# Mutating a minibinder against a DUF1667 protein

The target is a DUF1667 domain-containing protein from Bacillota.

Target sequence: METKEMICIVCPVGCHMQISEDKESETGYRVTGATCNRGPIYGVKELSNPTRLLTSTVKIHGGILPRIPVRTDTEIPKNKIFEVMEVINSIELNAPIKMGQILADNVLGLGVNIISSKSVSA

Starting binder: MSEREKIREMAKEIKELLSEAIEKVKDKDPDLAEFFREMAENLEDLMEDDREIFFLMAMNVKRTLFAFNKEFGERMEEIFRKYL

Backbone model:
Amino acid sequence: METKEMICIVCPVGCHMQISEDKESETGYRVTGATCNRGPIYGVKELSNPTRLLTSTVKIHGGILPRIPVRTDTEIPKNKIFEVMEVINSIELNAPIKMGQILADNVLGLGVNIISSKSVSA
Amino acid sequence: MSEREKIREMAKEIKELLSEAIEKVKDKDPDLAEFFREMAENLEDLMEDDREIFFLMAMNVKRTLFAFNKEFGERMEEIFRKYL
């Protein structure tokens, strides 16, 4: 039942919205402060299916650095972060690695890859 | 101090430390500087929603800083002792 505030980024108006649960509405949420229908749609999506880009490091052998920075190449559902971090923490690499190289493909069937954020030569 | 307030203060200190790390490397390794900025944004996004994931990511930041700059890694350890 907590009311959340957010700013709609769909158009230049930048409506200040307040969003709360409303079991009687079609979406399950009540949005006030929006001047068009696109604001409520944006706000409900952010509350119901939040996503994040994820950054971390993985162990690397055969280079001068003990770990290299990695990231997801697209956003992942927030409720999958723990599982994705477990996958990332299991990765061990051998130099060389190039920036952007895919280190794990389609993690957990999410359509998301773990990629290197840095090149490391052997 | 409440658990939520501890997390906010810890996140603030970690963000400040990452900002120092960014300034130290940005001219010589802009890709690493961008990576540190992304780490700070990730941590800040998580501090209000999920305490378990926040601490997982904070441990990830500590490990990262030790790998790239031992002094900053040691400062992360001090932050952990202060809040945990």

All structures and binding outcomes here are computed predictions, with no affinity measurements behind them.

## 1. Positions 29 and 68

Changing the binder's D to L at position 29 and F to K at position 68 gives a design predicted to bind far worse than the start, which remains the reference. D29 forms a salt bridge with target K118, and F68 rests against target L65. The mutant has no reliable modelled placement. Removing a charge pair and putting a charge beside a leucine could each hurt, but their effects cannot be separated.

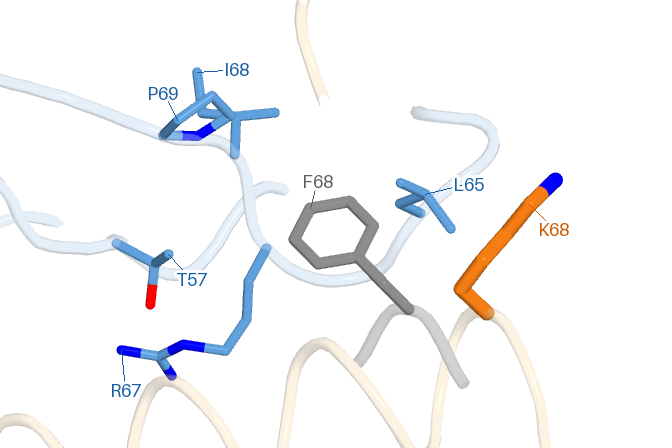
F to K at position 68 near target L65, R67 and P69, with the old side chain gray, the new one orange and target residues blue. In every panel, a dashed line is a polar contact in that particular model; the text counts only contacts that most of the models share.

## 2. Position 39

With M to F at position 39, the binder is predicted to bind far worse, and the reference stands. M39, in the second helix, only grazes target T55, and the mutant's position on the target is uncertain. A rigid ring may not fit where a flexible methionine does, though so faint a contact explains little.

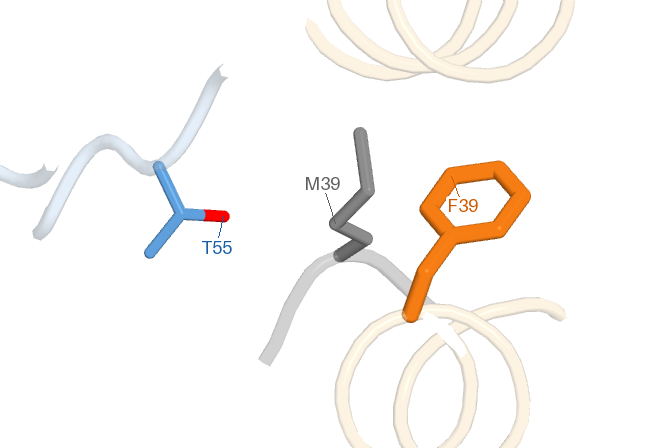
M to F at position 39, beside target T55.

## 3. Position 60

The mutation N to F at position 60 is predicted to bind far worse and is dropped. From the third helix, N60 hydrogen-bonds to target S56 and the backbone of target T55. No dependable complex emerges for the mutant. Phenylalanine cannot make those bonds, and its bulk may crowd this polar strand.

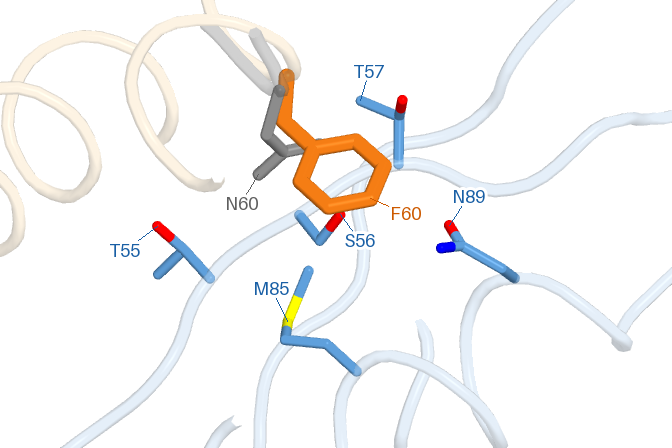
N to F at position 60, with target T55, S56, M85 and N89.

## 4. Position 38

Replacing E with I at position 38 yields a design predicted to bind worse, so the reference is unchanged. E38, in the second helix, lies against target T55 and forms a salt bridge with target R71. The mutant cannot be placed with confidence. Isoleucine offers neither charge nor hydrogen bonding, which may matter beside these polar partners.

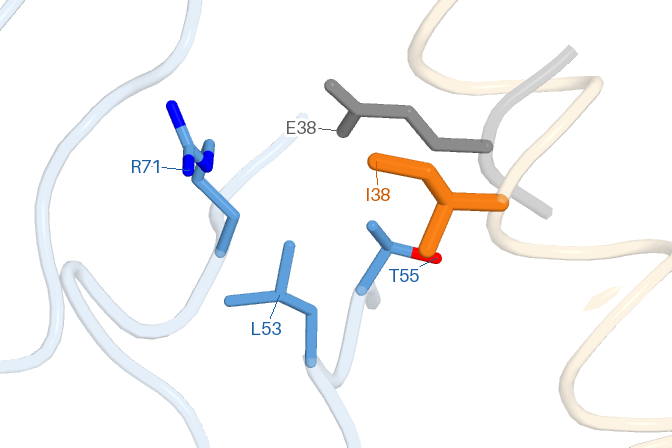
E to I at position 38, near target L53, T55 and R71.

## 5. Position 38

The binder carrying E to K at position 38 is predicted to bind far worse and is set aside. Again, the modelled arrangement is unreliable. Lysine puts a positive charge where glutamate pairs with target R71, so repulsion could explain why it costs more than isoleucine.

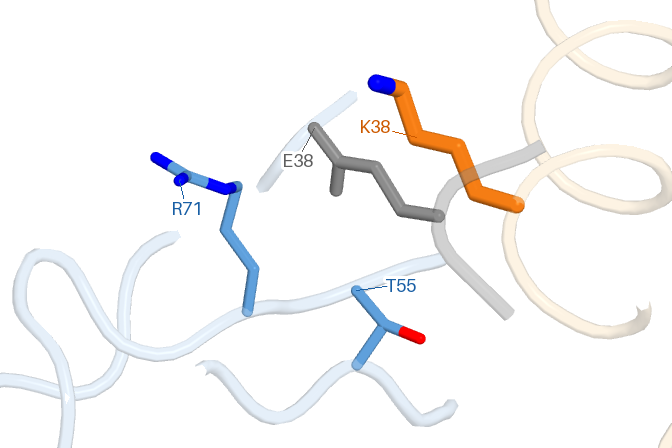
E to K at position 38, with target T55 and R71.

## 6. Positions 32 and 38

Together, L to M at position 32 and E to F at position 38 are predicted to bind worse, and neither is kept. M32 reaches target P69, whereas L32 has no consistent partner. F38 lies against target L53 and T55 but gives up the bridge to target R71, and binder F68 leaves target L65. The result fits a preference for glutamate at 38, although either mutation could be responsible.

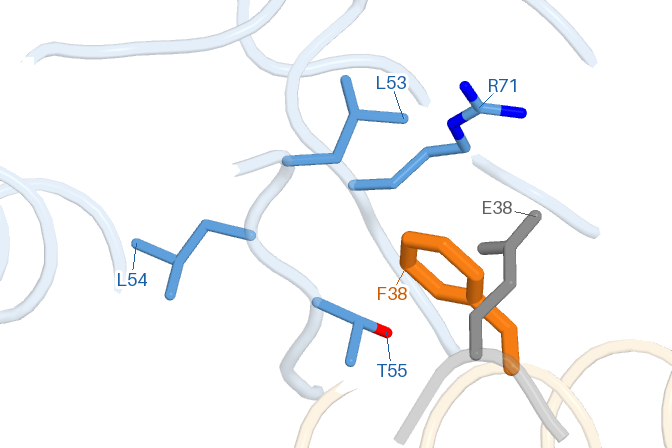
E to F at position 38, among target L53, L54, T55 and R71.

## 7. Positions 32 and 56

Combining L to W at position 32 with L to F at position 56 gives a design predicted to bind better, and it becomes the reference. W32, in the second helix, spreads across target L65, P69 and K118, surface that leucine leaves unused. F56, in the third, keeps leucine's partners, F82 and M85 on a target helix.

Both larger rings plausibly bury more nonpolar surface, offsetting the lost contacts of binder M57 with target L54 and binder F68 with target L65. Neither can be credited alone.

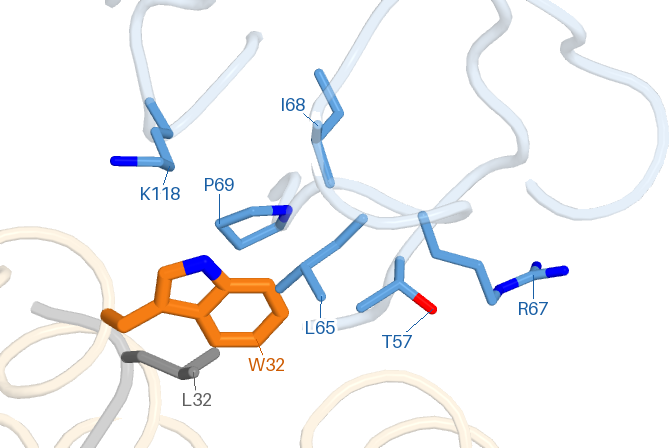
L to W at position 32, with target L65, P69 and K118.

## 8. Position 64

Mutating T to N at position 64 leaves the binder predicted to bind worse, so threonine stays. N64 preserves the third helix's contact with target T57 and adds a hydrogen bond to it. However, binder N60 loses its bond to the target T55 backbone and its packing against target S56, while target R52 switches from binder D49 to D45. The new bond may come at the expense of the surrounding fit.

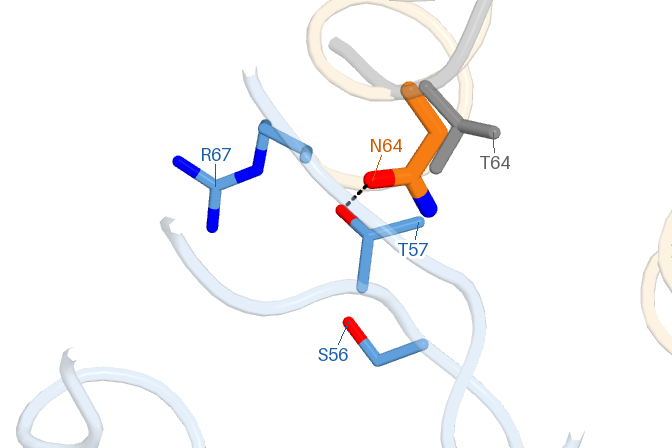
T to N at position 64, near target S56, T57 and R67.

## 9. Position 49

The design with D to F at position 49 is predicted to bind worse and is discarded. D49, in the loop between the second and third helices, forms salt bridges with target R52 and K78. F49 merely leans on K78. Binder D45 picks up R52, but binder E38 loses target R71, and binder N42 and N60 lose bonds to the target backbone. This positively charged patch appears to prefer an acid.

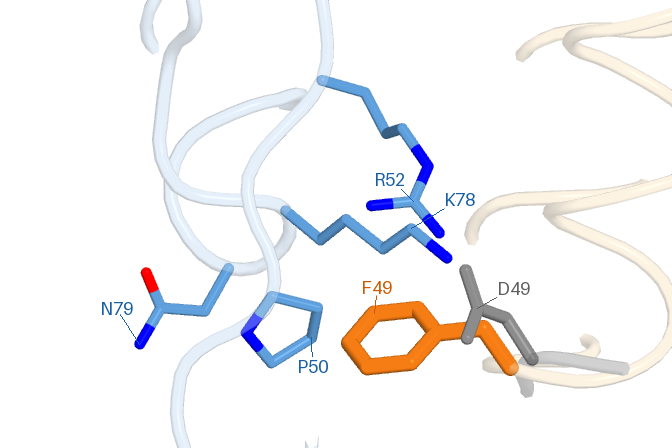
D to F at position 49, with target R52 and K78.

## 10. Positions 31 and 63

With D to P at position 31 and R to Y at position 63, the binder is predicted to bind far worse, and the reference holds. D31 touches target M99, while R63 hydrogen-bonds to target S56 and N89 and lies along target R67 despite their like charges. The mutant finds no convincing placement. Proline could disturb the second helix, or tyrosine could fail to reproduce arginine's bonds.

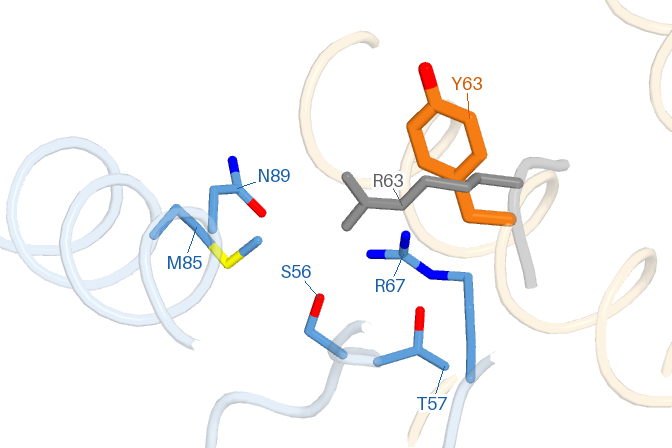
R to Y at position 63, among target S56, R67 and N89.

## 11. Positions 60 and 63

The pair N to S at position 60 and R to Q at position 63 is predicted to bind far worse and is not carried forward. S60 still bonds to target S56 but no longer to the target T55 backbone. Q63 stays against target R67 but loses the bonds to target S56 and N89. Binder E38 also loses target R71.

Both replacements are polar but shorter, suggesting that reach matters. Removing the like-charge pairing does not rescue this design.

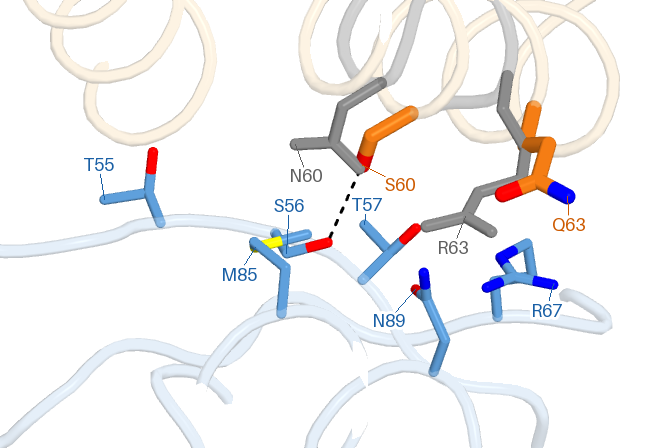
N to S at position 60 and R to Q at position 63, with target T55, S56, R67 and N89.

## 12. Position 42

After N to Q at position 42, the design is predicted to bind better and takes over as the reference. In the second helix, N42 bonds to target T55 and the backbone of target L53. The longer Q42 bonds to the target T55 backbone instead. Binder W32 gains target R67 and I68, and binder E38 trades its bridge to target R71 for a hydrogen bond to target T55.

The extra methylene may let the helix settle more favorably, even though binder N60 loses its bonds to target T55 and S56. Those bonds and the R71 bridge thus seem dispensable in this arrangement.

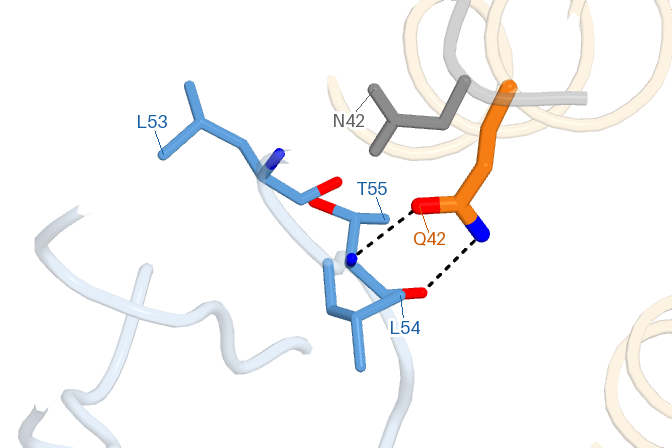
N to Q at position 42, beside target L53, L54 and T55.

## 13. Positions 64 and 68

Introducing T to D at position 64 and F to Y at position 68 produces a binder predicted to bind better, and both enter the reference. D64 keeps the hydrogen bond that T64 now makes to target T57 and adds a salt bridge to target R67, which neutral asparagine cannot form. Y68 rests against target L65, which F68 only brushes.

Binder N60 and R63 gain bonds to target N89 and T57, respectively, while binder D49 loses target R52. Either mutation could supply the gain.

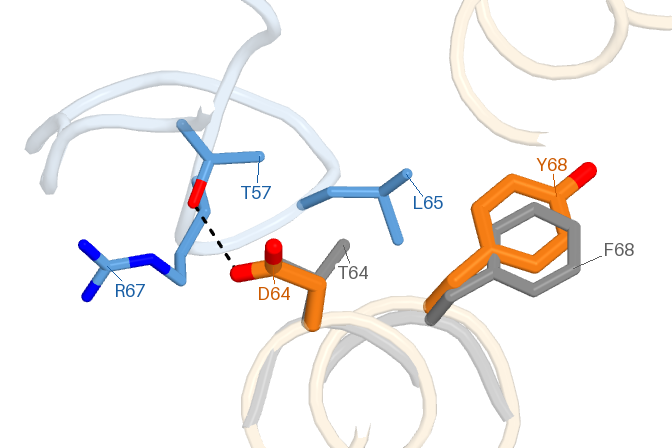
T to D at position 64 and F to Y at position 68, with target T57, L65 and R67.

## 14. Position 42

The mutation Q to W at position 42 is predicted to bind far worse, so glutamine remains. W42 touches target R52, L54 and I81 and bonds to the target L53 backbone, giving up the bond to target T55. Farther along the helix, binder W32 loses target K118 and binder F35 loses target P69. The bulky ring may pry the helix out of position despite its new local contacts.

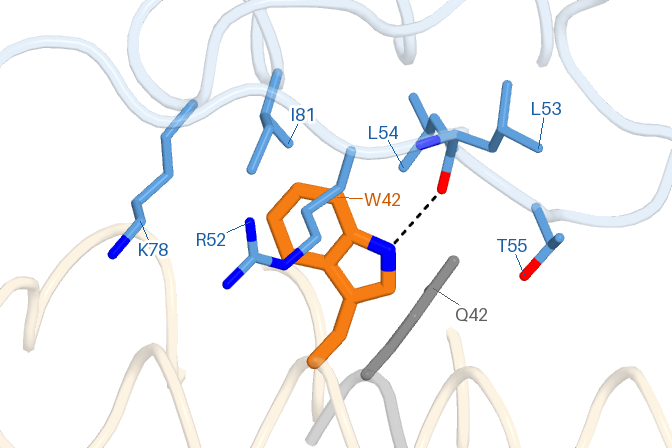
Q to W at position 42, among target R52, L53, L54, T55 and I81.

## 15. Position 35

Trimming F to A at position 35 gives a design predicted to bind better, which becomes the reference. F35, in the second helix, covers target T55, S56, T57 and P69, whereas A35 touches only P69. Binder M39 shifts from target T55 to S56, binder M57 gains target I81, and binder R63 bonds to target S56. The ring may have been a wedge over the polar strand, keeping its neighbors from fitting well.

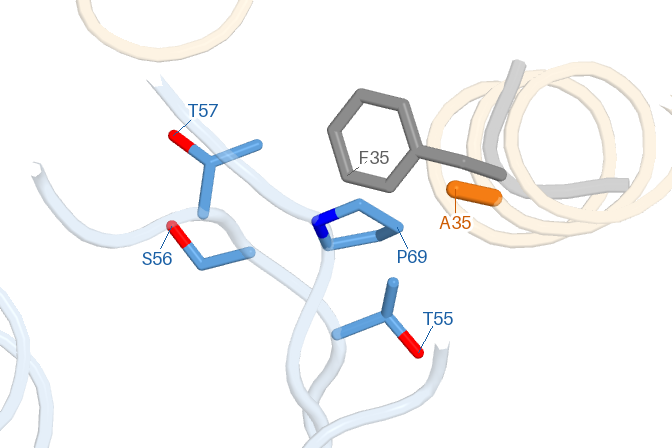
F to A at position 35, with target T55, S56, T57 and P69.

## 16. Position 31

With D to S at position 31, the binder is predicted to bind about as well as the reference, which is retained. D31 now touches target K118 and forms a salt bridge with it. S31 keeps the touch but replaces the bridge with a hydrogen bond to the target S117 backbone. The two polar interactions appear to be a roughly even trade.

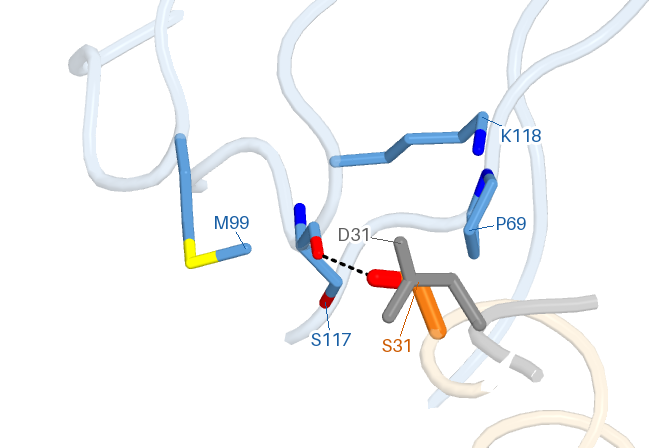
D to S at position 31, near target M99, S117 and K118.

## 17. Position 64

Reverting D to T at position 64 gives a binder predicted to bind worse, so aspartate stays. T64 still bonds to target T57 but cannot form the salt bridge to target R67. Binder N60 also loses its bond to target N89, and binder R63 its bonds to target S56 and T57. Because Y68 is unchanged, this trial isolates a benefit from D64, whose charge may steady the neighboring arginines.

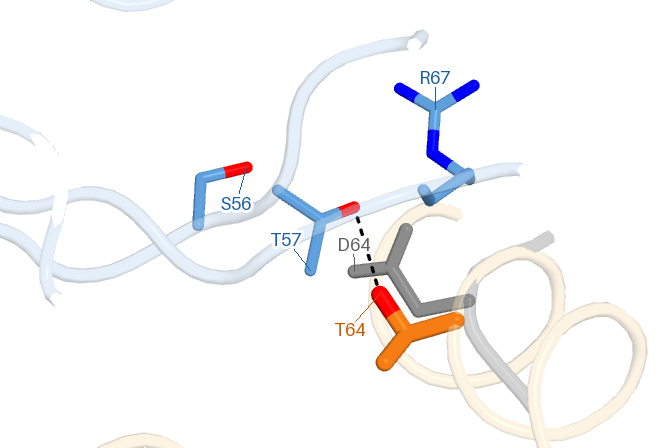
D to T at position 64, with target S56, T57 and R67.

## What this target wants from a binder

The best design is the one from trial 15, which has a confidently modelled interface and is predicted to bind far better than the start. It carries W32, A35, Q42, F56, D64 and Y68.

Final binder: MSEREKIREMAKEIKELLSEAIEKVKDKDPDWAEAFREMAEQLEDLMEDDREIFFFMAMNVKRDLFAYNKEFGERMEEIFRKYL

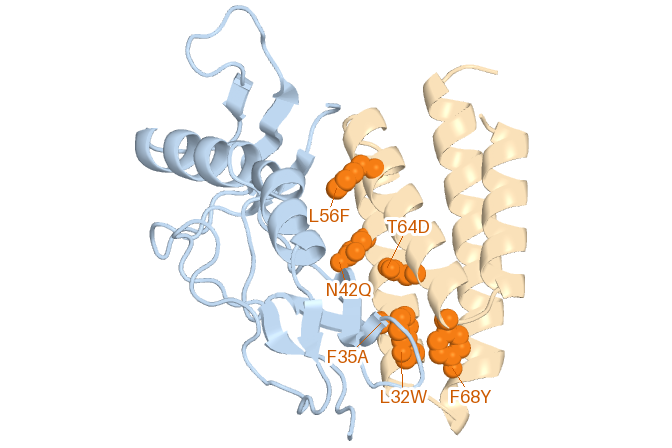
The final complex, with the target pale blue, the binder pale orange and side chains that differ from the start as orange spheres.

The predictions favor nonpolar packing on either side of a polar center. Binder W32 and Y68 meet the patch around target L65, while binder I53, F56 and M57 cover target I81, F82 and M85. The aromatic replacements arrive in paired mutations, so their individual value remains uncertain.

Along target T55 to T57, the predictions favor a small residue at binder position 35, methionine at 39, and hydrogen-bonding side chains of suitable reach: E38, Q42, N60 and R63, the last changed only in pairs. Acids suit the target's positive charges, with binder D64 facing target R67, and binder D45 and D49 facing the target R52 and K78 patch. Near target K118, binder D29 keeps its salt bridge, and position 31 accepts aspartate or serine.

The predictions argue against bulky rings at binder positions 35, 39, 42 and 60, a positive or nonpolar residue at 38, and loss of the acid at 49 or 64. An added contact seems worthwhile only when the rest of the interface still fits.